A proline set within a helix, next to a strand bearing two phenylalanines, marked the binding site on the target, a DUF4286 family protein from Flavobacteriales. Every structure and every effect on binding described here was computed, not measured.

Target sequence: MAILSITFHTEEHKINDWNSFLEEELLEIIKNFSRKYIISEVESEMLSEGKNTNVLLFFDNQSDRIYFLENELPHISNKIFDKFSESVLIFNTFLNKIESNI

Starting nanobody: QVQLVESGGGSVQAGGSLRLSCVASGDTSGLRRMGWFRQAPGKEREGVAALLTGSSATYYADSVKGRFTVSLDNAKNTVYLQMNSLKPEDTALYYCAASNVLILSDDFGYGIKYWGQGTQVTVSA

Numbering runs sequentially along each chain rather than by an antibody convention. The starting nanobody was the first working design, and each variant was compared with the working design it came from.

Asp107Asn neutralized a CDR3 residue that lay against target Phe94. It was predicted to strengthen binding and was kept. The asparagine touched target Thr93 as well, and binder Tyr110 gained target Ile66 and Phe94, although binder Asp106 lost hydrogen bonds. An uncharged amide probably suited the aromatic neighbor better.

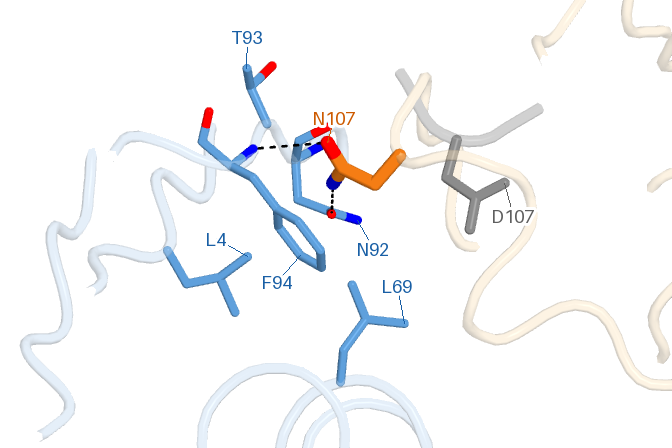
Asp107Asn, old side chain gray and new orange, with target Leu4, Leu69, Asn92, Thr93 and Phe94 in blue. In every panel, a dashed line is a polar contact in that particular model; the text counts only contacts that most of the models share.

Leu102Arg replaced a CDR3 leucine touching target Phe81, Glu86 and Leu89. Predicted binding strengthened greatly, and the edit joined the working design. Of those three partners arginine kept only Phe81, while binder Ala57 picked up Leu89 and binder Ser105 bonded to the backbone of target Asn92. A long side chain with a polar tip may have suited this spot, though the contacts alone did not explain so large a gain.

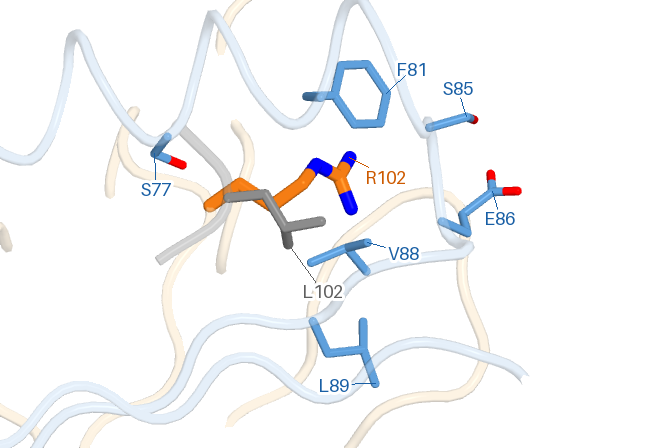
Leu102Arg with target Ser77, Phe81, Glu86 and Leu89.

Ile103Phe/Asp106Ala/Gly111Ile altered three CDR3 positions. Ile103 had touched target Leu73, Ser77 and Ile90 through Asn92, Asp106 had touched target Phe91 and hydrogen-bonded to Thr93, and Gly111 had no lasting partner. The variant was predicted to weaken binding and was dropped. The nanobody shifted, with Phe103 and Ile111 both meeting target Leu69. Crowding there was possible, but no single edit could be blamed.

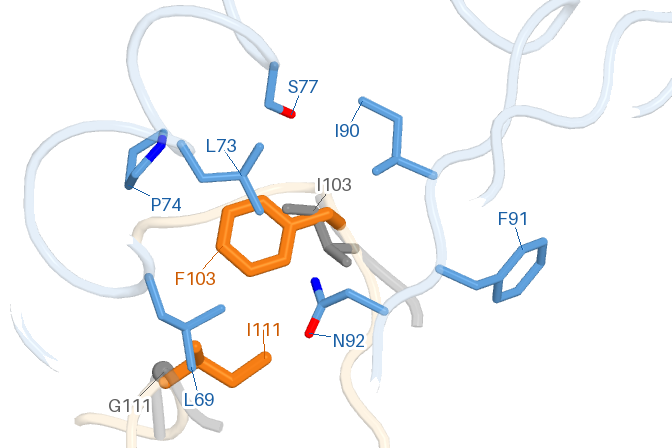
Ile103Phe/Gly111Ile with target Leu69, Leu73, Pro74, Ser77 and Ile90.

Asp106Met put a long, nonpolar side chain in place of the aspartate beside target Phe91 and Thr93. Modelled binding weakened sharply, so aspartate stayed. Methionine found no stable contact, and binder Leu104 lost its main-chain pairing with target Asn92. The side chain was probably too long to lie along the strand.

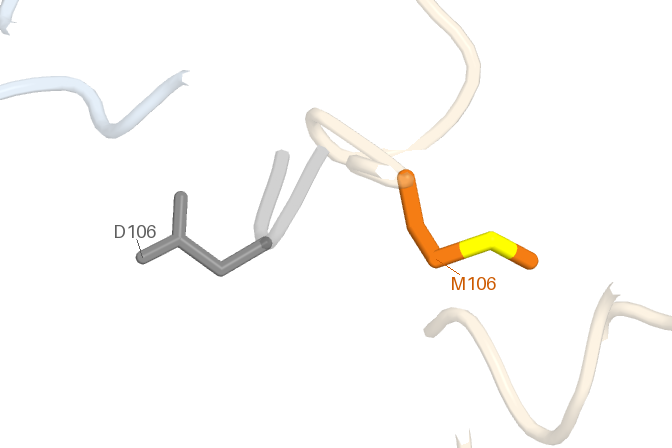
Asp106Met, with the old binder laid onto the new pose and no target residue close enough to draw.

Ser105Phe replaced a CDR3 serine that made two hydrogen bonds to target Asn92. It was predicted to weaken binding severely and was discarded. The nanobody could no longer be placed reliably, perhaps because a bulky ring had supplanted a small hydroxyl close to the strand.

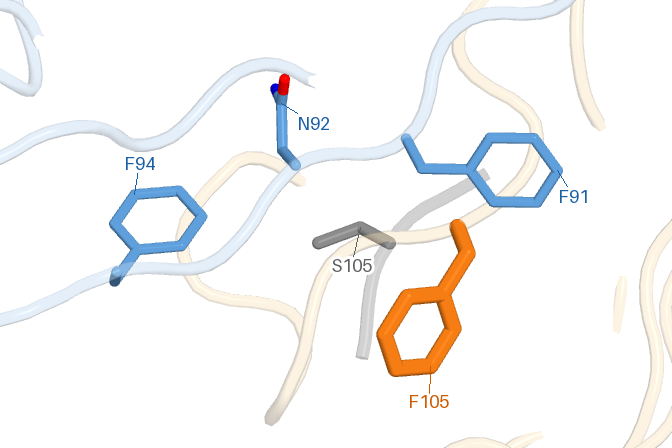
Ser105Phe with target Phe91, Asn92 and Phe94.

Ser56Gly/Ile103Phe/Asp106Ala changed a CDR2 serine without a regular contact, the isoleucine between target helix and strand, and the aspartate bonded to target Thr93. Together they were predicted to strengthen binding, and all were carried forward. Gly56 remained uninvolved, Phe103 spanned target Leu69, Leu73, Pro74 and Ile90, and Ala106 paired its backbone with that of target Asn92. Binder Arg102 and Asn107 gained hydrogen bonds to target Asn78 and the Phe94 backbone, respectively. Fuller hydrophobic packing and better strand pairing were plausible causes, though no edit was isolated.

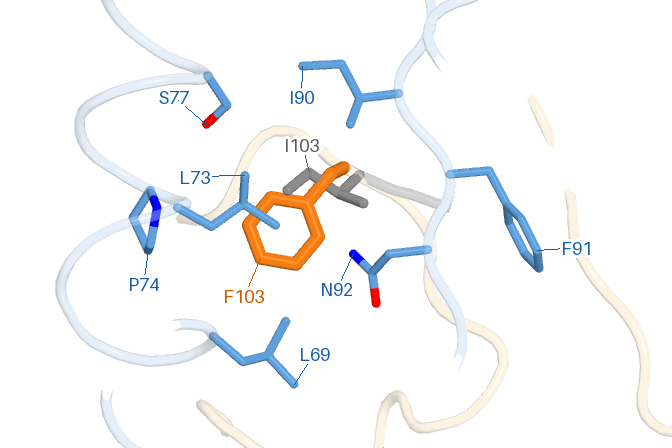
Ile103Phe with target Leu69, Leu73, Pro74, Ser77 and Ile90.

Arg102Leu/Phe103Ile/Ala106Asp restored three starting residues, at positions then touching target Asn78 and Phe81, the patch around Leu73, and Asn92 and Thr93. Computed binding became much weaker, and the reversal was rejected. Leu102 lacked the Asn78 bond, Ile103 reached only target Leu73 and Ser77, and Asp106 lacked the backbone pairing. Each loss may have contributed.

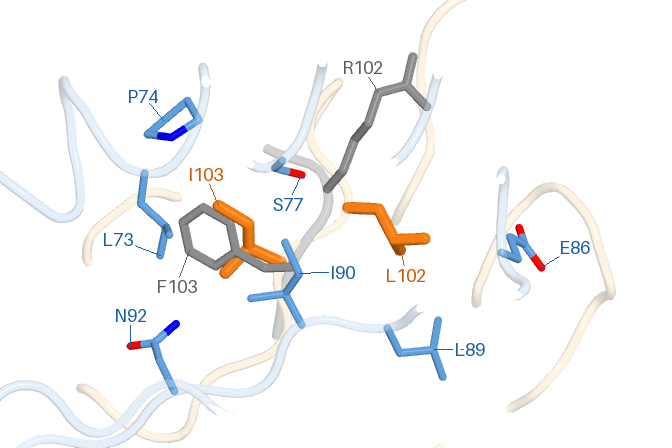
Arg102Leu/Phe103Ile with target Leu73, Pro74, Ser77, Glu86 and Leu89.

Gly111Ile added a branched side chain where the binder backbone now hydrogen-bonded to target Glu70. The prediction was a large weakening of binding, so glycine remained. Isoleucine traded that bond for contact with target Leu69, while binder Ala57 and Tyr59 lost target Leu89 and Phe91. The bulk may have tilted CDR2 away from the strand in this sequence context.

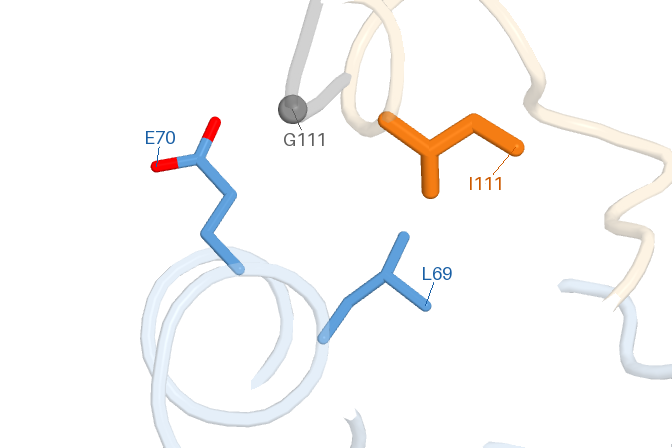
Gly111Ile with target Leu69 and Glu70.

Phe103Asp exchanged the ring lying on target Leu69, Leu73, Pro74 and Ile90 for a carboxylate. Binding was predicted to weaken greatly, and the edit was dropped. No dependable complex emerged, consistent with the cost of burying a charge among nonpolar side chains.

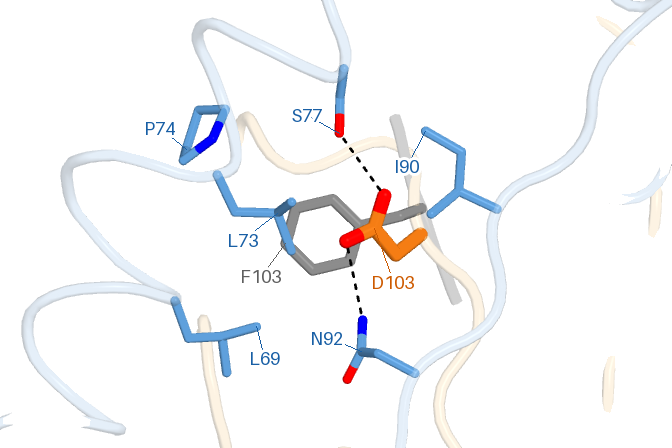
Phe103Asp with target Leu69, Leu73, Pro74 and Ile90.

Gly54Ser enlarged a CDR2 residue that only grazed target Glu86. Predicted binding held about level, and the edit was not adopted. Serine touched target Phe81 and binder Ser55 met Glu86, but these peripheral contacts apparently added little.

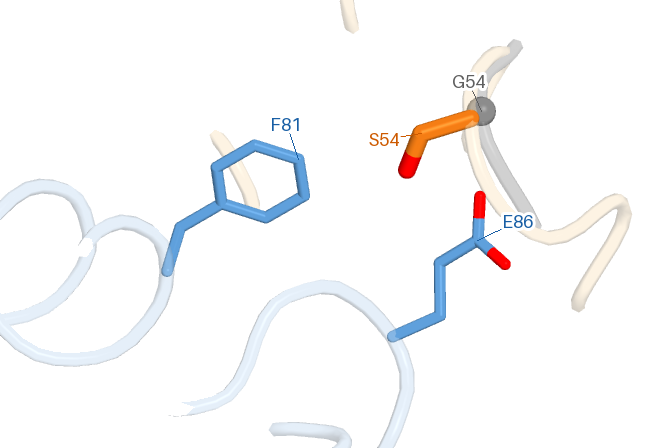
Gly54Ser with target Phe81 and Glu86.

Arg33Leu removed a CDR1 charge with no consistent target partner. It left predicted binding essentially unchanged and was set aside. Leucine likewise stayed off the target, and the loss of one hydrogen bond from binder Ser105 seemed to cost little.

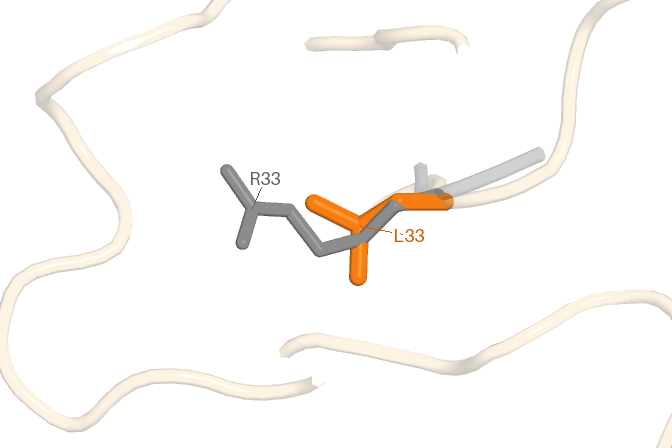
Arg33Leu, with no target residue near enough to draw.

Leu31Ile reshaped another CDR1 side chain lacking a lasting contact. Modelled binding was about the same, and leucine stayed. Isoleucine found no partner either, which probably explained the indifference.

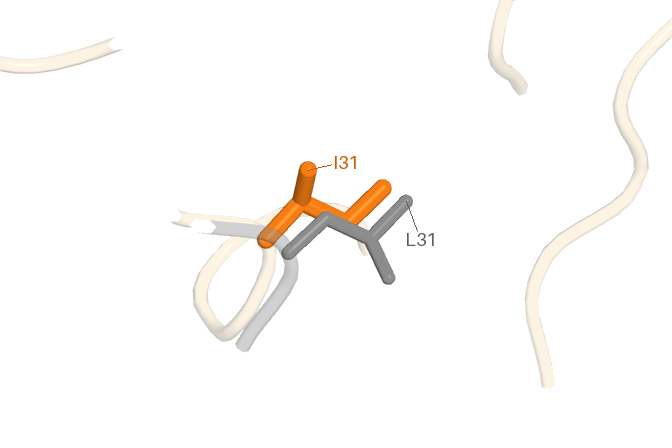
Leu31Ile, with no target residue within drawing range.

Phe103Leu put a smaller hydrophobic residue in place of the ring bridging the target helix and Ile90. This was predicted to weaken binding drastically, and phenylalanine was retained. The bound arrangement became uncertain, suggesting that hydrophobicity without the ring's size and shape was insufficient.

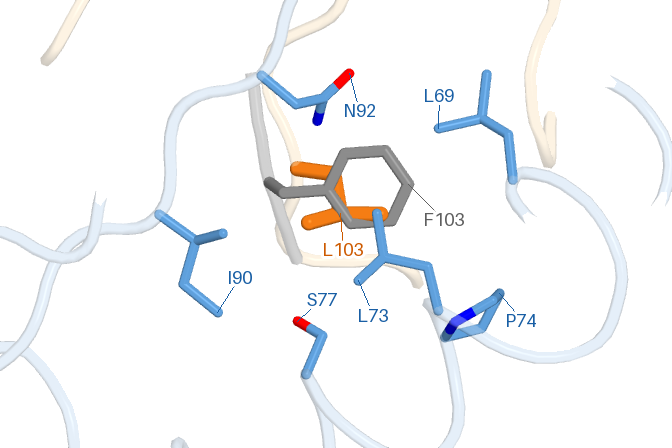
Phe103Leu with target Leu69, Leu73, Pro74 and Ile90.

Arg33Leu/Gly54Ser/Gly111Ile combined three earlier edits, at the unpartnered arginine and the glycines beside target Glu86 and Glu70. The combination was predicted to strengthen binding and became the working design. Leu33 stayed clear of the target, Ser54 and Ser55 rested on its Glu86, and Ile111 touched both its Leu69 and Glu70. This time binder Ala57 and Tyr59 held their contacts. None of the edits had helped alone, so they seemed to depend on one another, perhaps through the seating of CDR2.

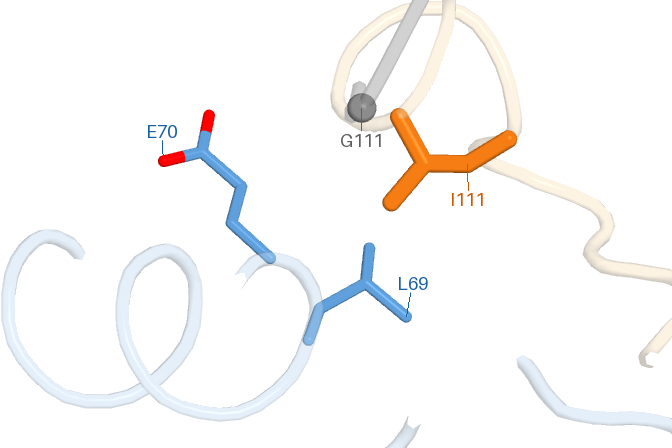
Gly111Ile with target Leu69 and Glu70.

Leu104Val/Ser105Gly/Asn107Tyr changed the CDR3 stretch along the target strand. The Leu104 backbone had paired with target Ile90 and Asn92, Ser105 had bonded to Asn92, and Asn107 to the backbone of target Phe94. Predicted binding weakened steeply, and the variant was discarded. No trustworthy placement was found. Lost side-chain hydrogen bonds, added flexibility or tyrosine's bulk could each have been responsible.

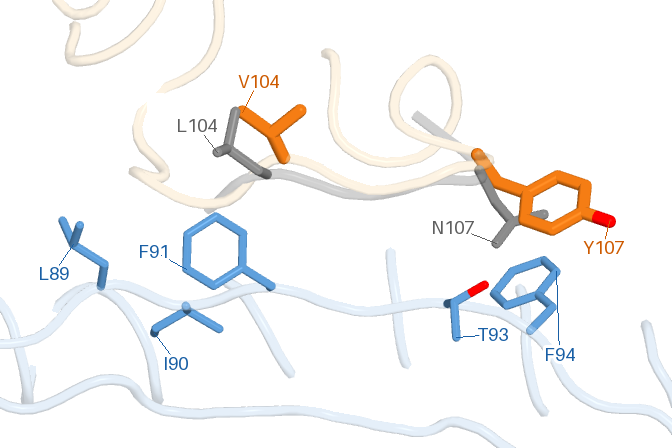
Leu104Val/Asn107Tyr with target Leu89, Ile90, Phe91, Thr93 and Phe94.

Phe103Leu was applied to the updated working design, where the ring still covered target Leu69, Leu73, Pro74 and Ile90. Again it was predicted to weaken binding greatly and was rejected. Leucine gained target Ser77 but missed Leu69, and binder Leu104 lost backbone hydrogen bonds to the strand. The ring therefore may also have held its neighbor in position for pairing.

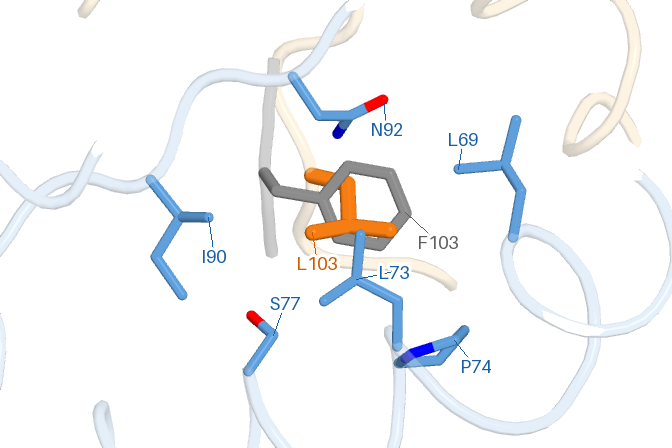
Phe103Leu with target Leu69, Leu73, Pro74, Ser77, Ile90 and Asn92.

The best design overall carried Arg33Leu/Gly54Ser/Ser56Gly/Leu102Arg/Ile103Phe/Asp106Ala/Asp107Asn/Gly111Ile and was predicted to bind far more strongly than the starting nanobody.

Final sequence: QVQLVESGGGSVQAGGSLRLSCVASGDTSGLRLMGWFRQAPGKEREGVAALLTSSGATYYADSVKGRFTVSLDNAKNTVYLQMNSLKPEDTALYYCAASNVRFLSANFGYIIKYWGQGTQVTVSA

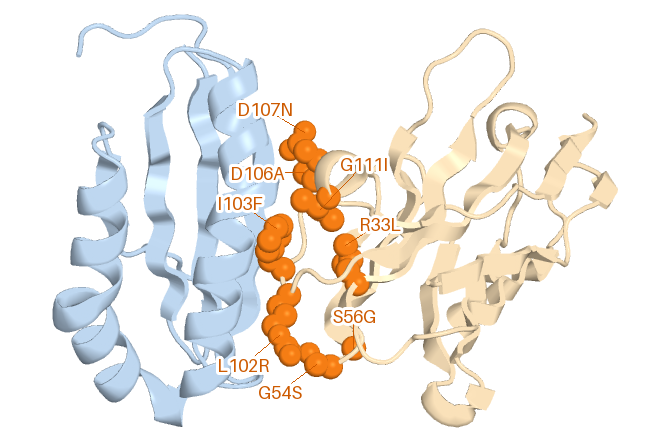
The whole final complex, target pale blue and binder pale orange, with side chains that differ from the start as orange spheres.

The predictions favored a CDR3 that paired its backbone, at positions 104 and 106, with target Ile90 and Asn92 while covering the adjacent helix. They preferred arginine at 102 against target Asn78 and Phe81, and phenylalanine at 103 across target Leu69, Leu73, Pro74 and Ile90. Along the strand they favored compact residues: serine at 105, neutral asparagine at 107 and, within a combined change, alanine at 106. Binder Tyr110 covered target Ile66, Leu69 and Phe94 but was never varied. CDR2 supplied supporting contacts, while single CDR1 edits made little difference. Predicted binding suffered with aspartate or leucine at 103, phenylalanine at 105 and methionine at 106, and isoleucine at 111 was favored only in the company of Arg33Leu/Gly54Ser.